Scientist: An exposed loop tyrosine lies at the heart of this site on anaphase-promoting complex subunit 10. The target sequence is: MTTDKEQGDGRREVGDDAVWSLSSAKPGNGVDQLRDNSVDTYWQSDGVQPHLVNIQFSRKMAVKEVALYLDYKLDESYTPKKVAIRSGSTVHDLKEIHVQHIAEPSGWISIPLCSDEEQAPLRTFFLQIVILAMHQNGRDTHIRQVKIYAPRETNVLDWTIPEATTPQFAAYSCIR

The starting minibinder, 73 residues long, is: MSLKEMEKRVDRLEDAVMRLVRAARKEHGVSGSNLESERDRRIYRLLTEIERQAHRLKRLVYKLVDIEEEANQ

Predicted starting complex, target first:
Amino acid sequence: MTTDKEQGDGRREVGDDAVWSLSSAKPGNGVDQLRDNSVDTYWQSDGVQPHLVNIQFSRKMAVKEVALYLDYKLDESYTPKKVAIRSGSTVHDLKEIHVQHIAEPSGWISIPLCSDEEQAPLRTFFLQIVILAMHQNGRDTHIRQVKIYAPRETNVLDWTIPEATTPQFAAYSCIR
Amino acid sequence: MSLKEMEKRVDRLEDAVMRLVRAARKEHGVSGSNLESERDRRIYRLLTEIERQAHRLKRLVYKLVDIEEEANQ
């Protein structure tokens, strides 16, 4: 992530700053498998639909993207087909901010979290990924990895770092 | 045996297979899909298929339960 910033990668993975919970999970196939950086493990639900991934930050977080690793050839009827992203302060004030339809995925699915008109990242305490439907009318779901991306931390208010930069240098690197 | 009881038992069976596959992958050093040895790739693929069959078996039992629940309408 950070090593690719000279290549234009403007995102930072922030999932480790959150408390994760799931609406249901088989023992041994839960949050740890969603976050273990392995595409060979997965979360498997074992409860009632809709299946939920809850992501709660301790502070308001700027989030620009949710990425899911999905593999239809391996997961078949467990593969999500339709997901929603909800945002709010708690589970009680969540609003649906995006609905994503997923064809037969084979890899990372990127879900941007800002409108086409704004480009500003979503600022939120709480994200919820809602699995609304699985392929083939499946009952339970698999997700192999989840990543939450924030914009690269920029010192927008502190752009004029005295030792290294002036406002015009900061404008070259971050303002746009 | 009721179909609801069958559902609970197939869930435990699926769990047992998932645990078996996880243990076998660790013991044989085939935890990832990027393996250099063709022997290891074959083992990995077979373990993956074993796991998929357990999921499919459970899916079929869920379909049986769905039929029973429709009939109880």

How do they meet?

Colleague: Every structure and binding effect here is a computed prediction, not an experimental finding. That tyrosine, target Tyr42, touches binder Met18 on helix 1 and Glu51 and His55 on helix 2. Around it, the target offers positive Lys26 and Arg139 and negative Asp40 and Glu76. Each candidate is compared with the parent, the best design so far.

Scientist: Tell me whether R25F gains or loses affinity.

Colleague: It loses predicted affinity. Binder Arg25, on helix 1, grazes target Asp40, while phenylalanine finds no lasting contact. Binder Asp11 also loses its salt bridge to target Lys26. A positive charge probably suits the neighborhood of Asp40 better.

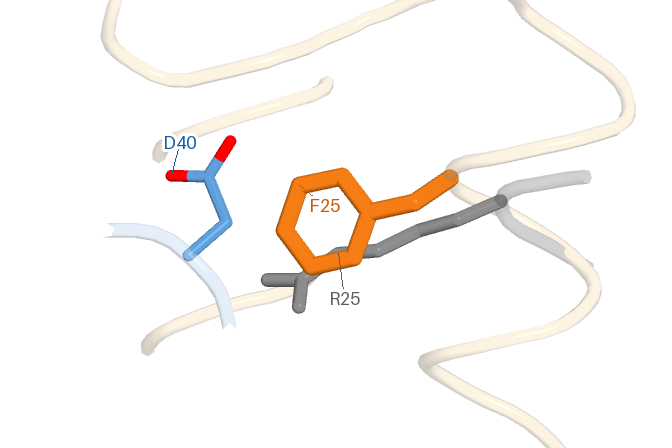
R25F beside target Asp40, with the old side chain gray, the new one orange and target residues blue. Throughout, dashed lines are the polar contacts of just the one model drawn; only those that persist from model to model count as bonds in the text.

Scientist: Does R52F reduce binding?

Colleague: Yes, predicted binding falls sharply. Binder Arg52, on helix 2, rests against target Leu74 and forms a salt bridge with Glu76. The candidate has no reliable pose, but a ring cannot replace that charge pairing, which may contribute.

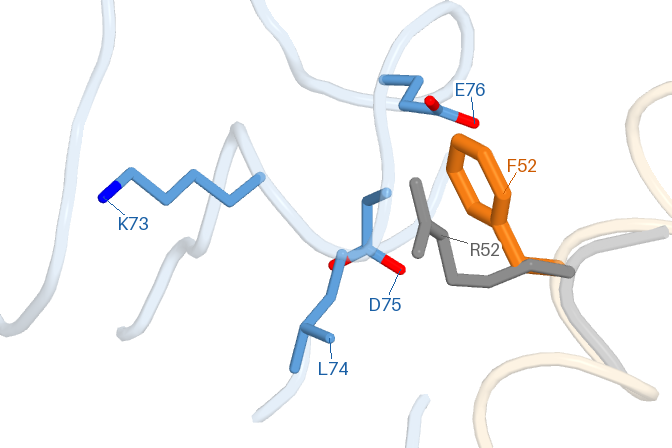
R52F laid onto the parent's pose, near target Leu74 and Glu76.

Scientist: Classify K58M: enhancing, neutral or detrimental?

Colleague: Neutral for predicted affinity, so the parent stays. Binder Lys58, on helix 2, pairs with target Asp140 but sits near positive Lys26. Methionine only brushes target Tyr78, while binder Tyr62 gains a hydrogen bond to Asp140. Removing an attraction and a repulsion together may even out.

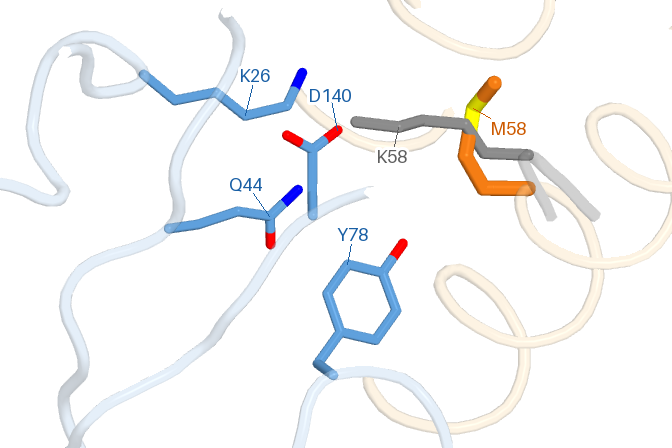
K58M among target Lys26, Tyr78 and Asp140.

Scientist: How does binding shift, if at all, with D15L+E51R?

Colleague: It shifts far downward in the prediction, leaving no dependable pose. In the parent, Asp15 on helix 1 skims target Lys26 and Pro27, while Glu51 lies against target Tyr42 and hydrogen-bonds to it. Disturbing the tyrosine contact could be costly, but the two mutations' effects can't be separated.

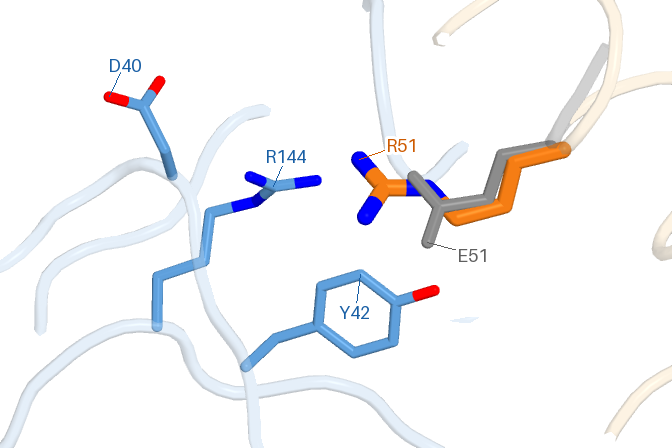
E51R laid onto the parent's pose, near target Asp40, Tyr42 and Arg144.

Scientist: If R59K were built, would it beat the parent?

Colleague: Probably not; they're predicted to be even, and the parent stays. On binder helix 2, both arginine and lysine lean on target Ser77 and hydrogen-bond to Gln136, arginine doing so at its backbone. One long, positive side chain seems to stand in for the other.

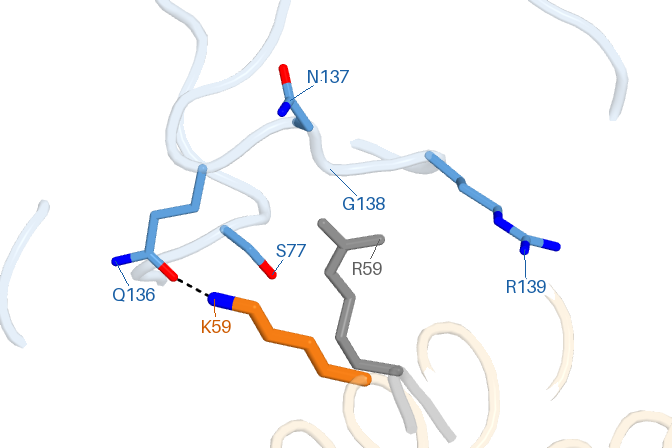
R59K beside target Ser77 and Gln136.

Scientist: Does R22L gain or lose affinity?

Colleague: It loses a great deal of predicted affinity. Binder Arg22, on helix 1, hydrogen-bonds to target Asn29; with leucine, the binder can't be placed reliably. A greasy side chain may fit this polar patch poorly.

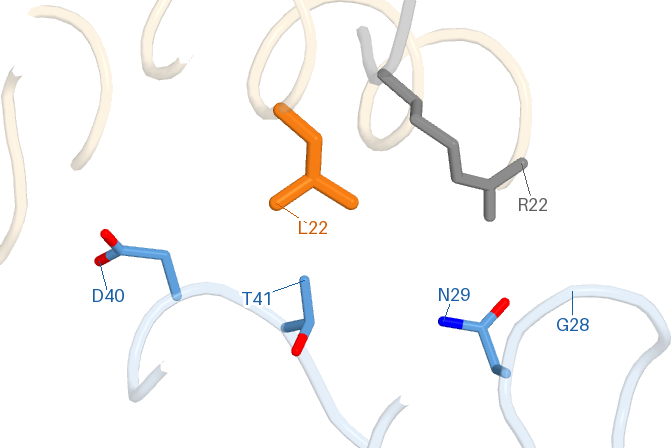
R22L near target Gly28, Asn29 and Thr41.

Scientist: Does E14L weaken binding?

Colleague: Yes, severely, according to the prediction. Binder Glu14, on helix 1, makes a salt bridge with target Lys26 and hydrogen bonds with Gln44 and Tyr78. Leucine's side chain can make none of these, which may be why no convincing pose emerges.

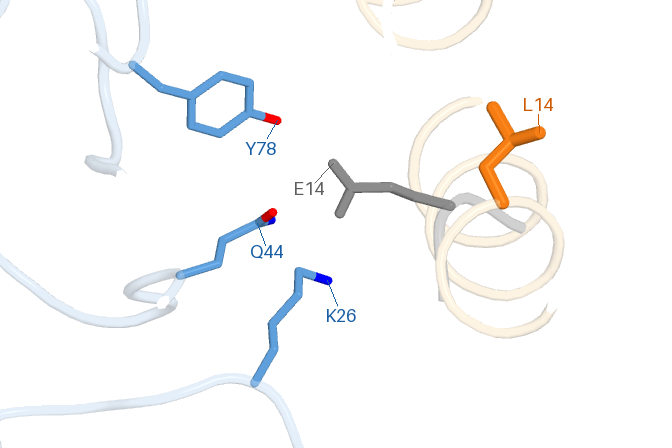
E14L among target Lys26, Gln44 and Tyr78.

Scientist: Is R25T enhancing, neutral or detrimental?

Colleague: Detrimental to predicted binding. Threonine gives up arginine's light touch on target Asp40, and target Lys26 loses its salt bridge with binder Asp11 and its packing with Met18. Both an aromatic and a small polar replacement fall short, suggesting that arginine's reach and charge matter.

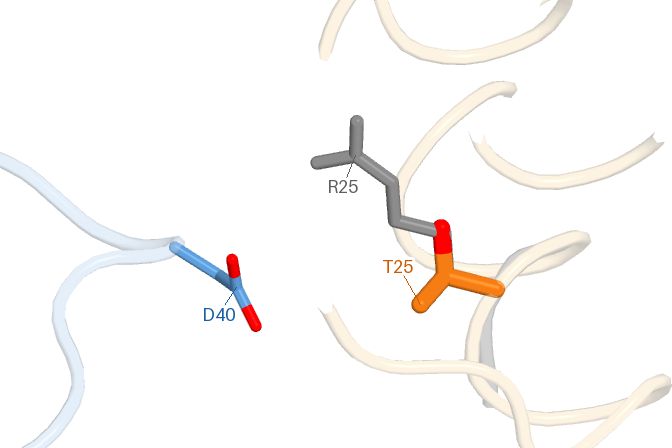
R25T near target Asp40.

Scientist: Can you tell me how binding shifts with R52E?

Colleague: Downward, as modelled. Arginine's packing on target Leu74 and salt bridge to Glu76 give way to a negative charge beside target Asp75 and Glu76. Attraction has presumably become repulsion.

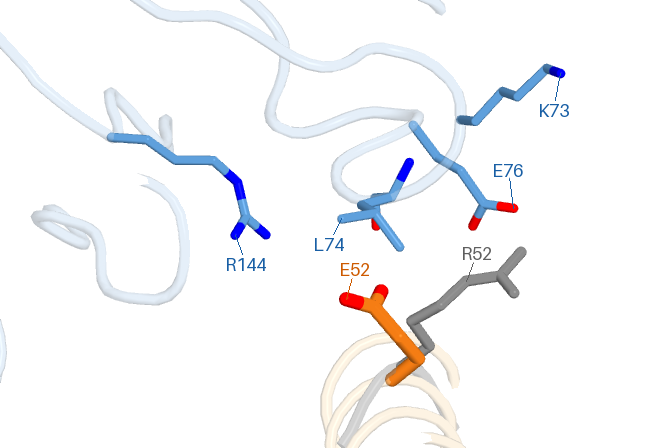
R52E beside target Leu74 and Glu76.

Scientist: Assuming R22F were built, would it outbind the parent?

Colleague: Probably not; it's predicted to fall far short. Phenylalanine drops the hydrogen bond to target Asn29 and finds no stable partner, and binder Tyr62 loses a backbone hydrogen bond with target Arg139. As with leucine, hydrophobic bulk looks unsuitable here.

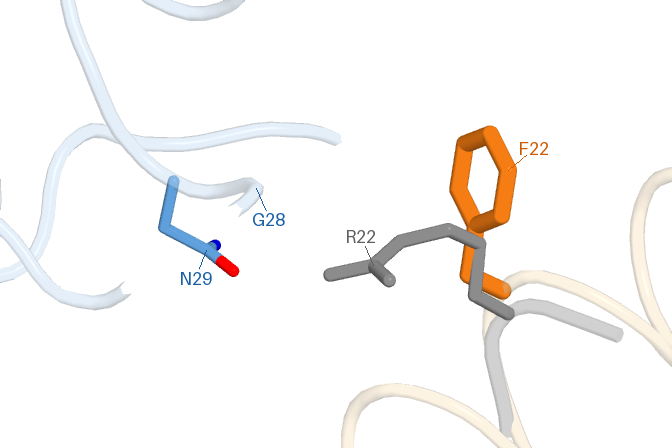
R22F near target Gly28 and Asn29.

Scientist: Tell me whether R22K gains or loses affinity.

Colleague: Neither; predicted affinity is about unchanged, so the parent stays. Lysine lacks the hydrogen bond to target Asn29 and merely grazes Gly28, while binder Asp15 gains a salt bridge to target Lys26. Staying polar may matter more than that particular hydrogen bond.

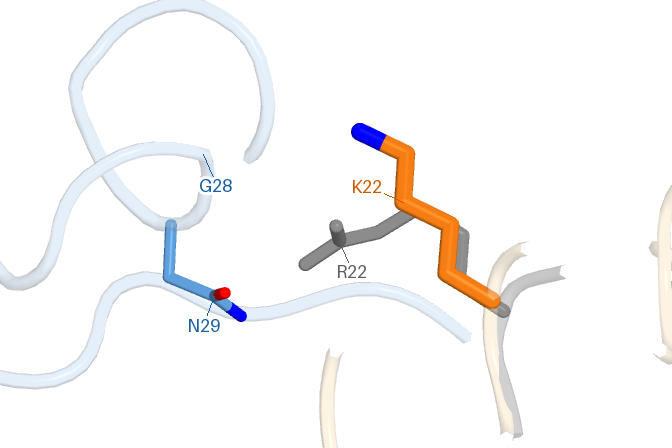
R22K near target Gly28 and Asn29.

Scientist: Does D15K reduce binding?

Colleague: Yes, it reduces predicted binding. Where aspartate only skims the target, lysine hydrogen-bonds to the backbone of target Pro27, but the pose shifts. Binder Glu14 trades target Lys26 and Gln44 for Tyr42, and binder Glu7 switches from target Arg139 to Lys26. Reversing a charge near Lys26 may unsettle that network.

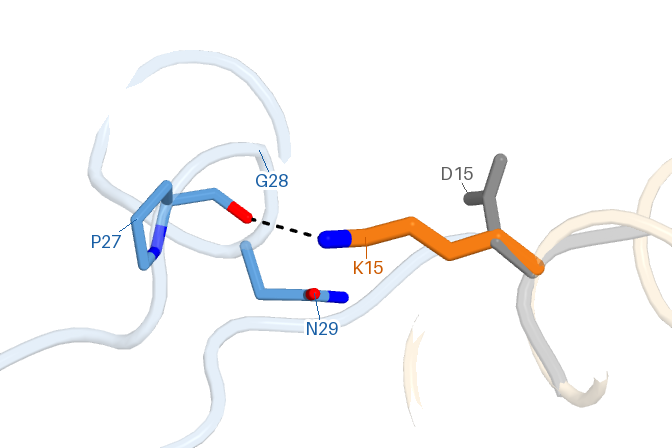
D15K near target Pro27, Gly28 and Asn29, with the parent laid onto the new pose.

Scientist: How would you classify the effect of G32A?

Colleague: Enhancing for predicted affinity, and this candidate becomes the parent. Gly32, in the binder's loop, hardly meets target Asp40, whereas Ala32 makes a backbone hydrogen bond with it. Binder Arg25 also gains a hydrogen bond to Asp40's backbone, and binder Arg56 settles against target Glu76. Alanine's methyl cannot hydrogen-bond, but it restricts the backbone and may steady the loop.

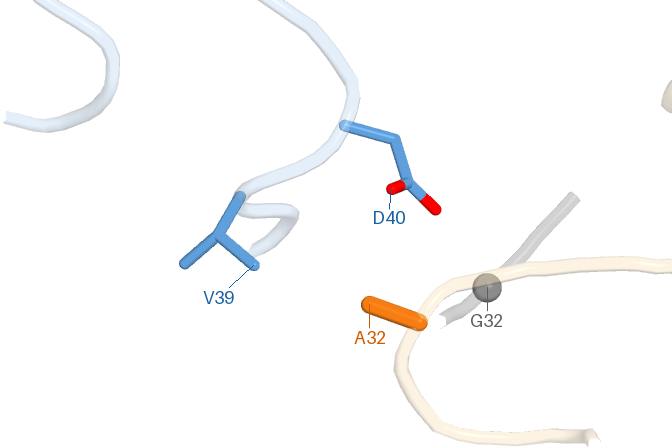
G32A beside target Val39 and Asp40.

Scientist: How does binding shift, if at all, with E14M?

Colleague: Steeply downward in the prediction, with no trustworthy pose. Methionine is flexible but lacks the carboxylate that engages target Lys26, Gln44 and Tyr78. Together with leucine, it suggests that filling the space isn't enough.

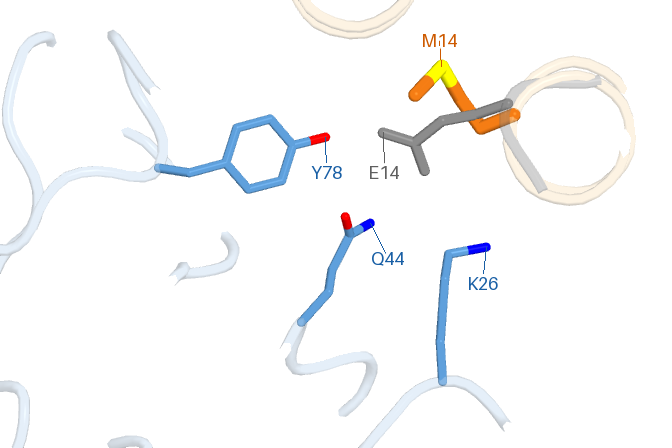
E14M laid onto the parent's pose, among target Lys26, Gln44 and Tyr78.

Scientist: Would M18V, if built, beat the parent?

Colleague: Most likely, yes; predicted binding improves, and it becomes the parent. Methionine lies against target Lys26, Tyr42 and Gln44, while valine just brushes Asn29 and Tyr42. Binder Asp15 replaces Glu14 in pairing with Lys26, binder Arg22 meets target Thr41, and binder Arg59 loses its hydrogen bond to target Gln136. A smaller side chain may let its neighbors settle, though the contacts don't clearly explain the gain.

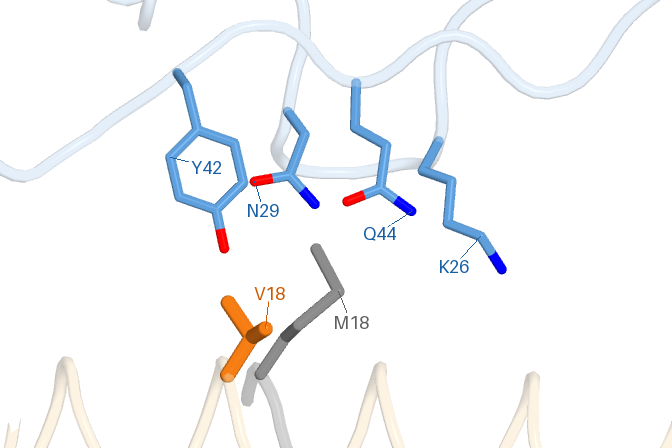
M18V among target Lys26, Asn29, Tyr42 and Gln44.

Scientist: Does R59A+Y62V gain or lose affinity?

Colleague: It gains predicted affinity, and both mutations join the parent. On binder helix 2, Ala59 keeps only a trace of arginine's contact with target Ser77, while Val62 rests on target Arg139 as tyrosine does. Shorter side chains may cost less to immobilize, but no new contact explains the result, and neither mutation can take the credit alone.

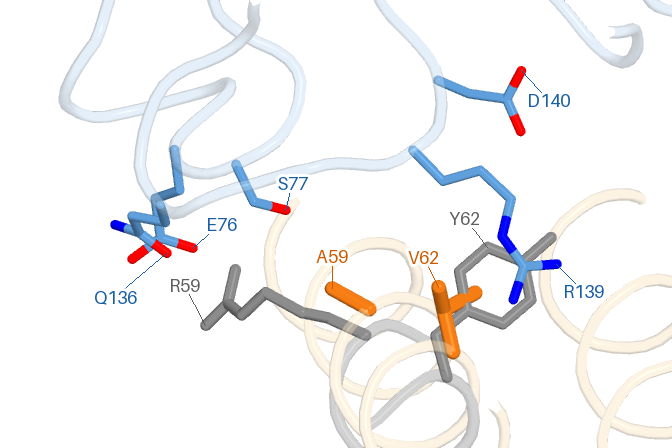
R59A+Y62V near target Ser77, Gln136 and Arg139.

Scientist: Does R22S reduce binding?

Colleague: No, predicted binding holds, and the parent stays. Its Arg22 hydrogen-bonds to target Asn29 and the Gly28 backbone and lies against Thr41. Serine keeps no steady contact, so those interactions appear dispensable when the replacement is small and polar.

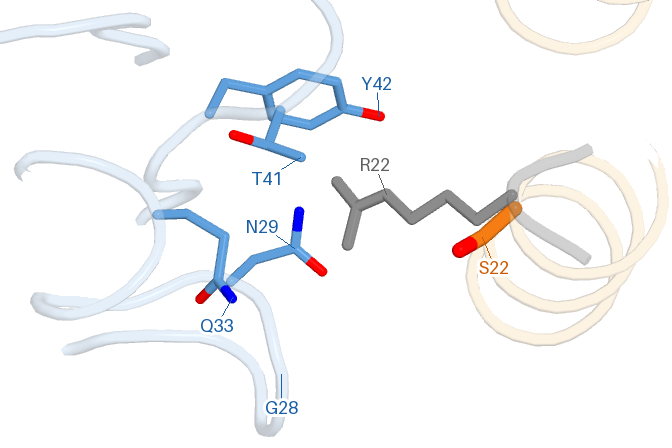
R22S near target Gly28, Asn29 and Thr41.

Scientist: Which design ranks highest overall?

Colleague: The one carrying M18V+G32A+R59A+Y62V, with a confidently modelled interface and far better predicted binding than the start. Its sequence is: MSLKEMEKRVDRLEDAVVRLVRAARKEHGVSASNLESERDRRIYRLLTEIERQAHRLKALVVKLVDIEEEANQ

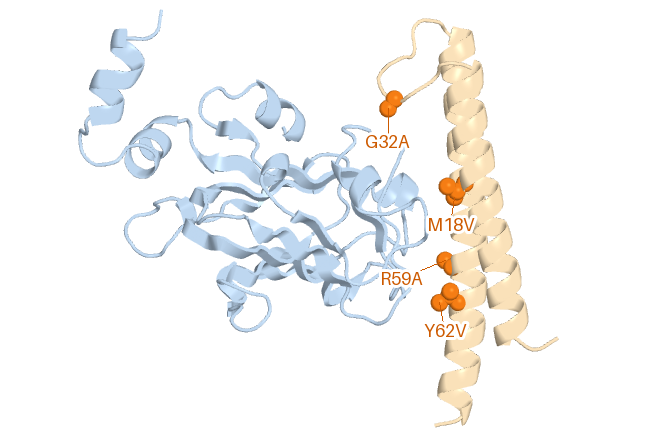
The whole final complex, with the target pale blue, the binder pale orange and side chains that differ from the start as orange spheres.

Scientist: What does this target want from a binder?

Colleague: The predictions favor matched charges around target Tyr42, which binder Glu51 and His55 hold through packing and hydrogen bonds. In the final model, acidic binder Asp11, Glu14 and Asp15 all pair with target Lys26, and Glu14 also reaches target Gln44 and Tyr78. Binder Arg52 and Arg56 meet target Glu76, while binder Glu7 and Asp66 meet target Arg139. Binder Arg25, Ala32 and Tyr44 hydrogen-bond to target Asp40. Several of these positions are never varied, so their roles rest on modelled contacts alone.

On the binder, the predictions also favor alanine over glycine at 32, compact valine at 18, and alanine at 59 together with valine at 62. Position 22 accepts polar side chains, long or short. They disfavor hydrophobic replacements at 14, 22 and 52, charge reversal at 15 or 52, and giving up arginine at 25.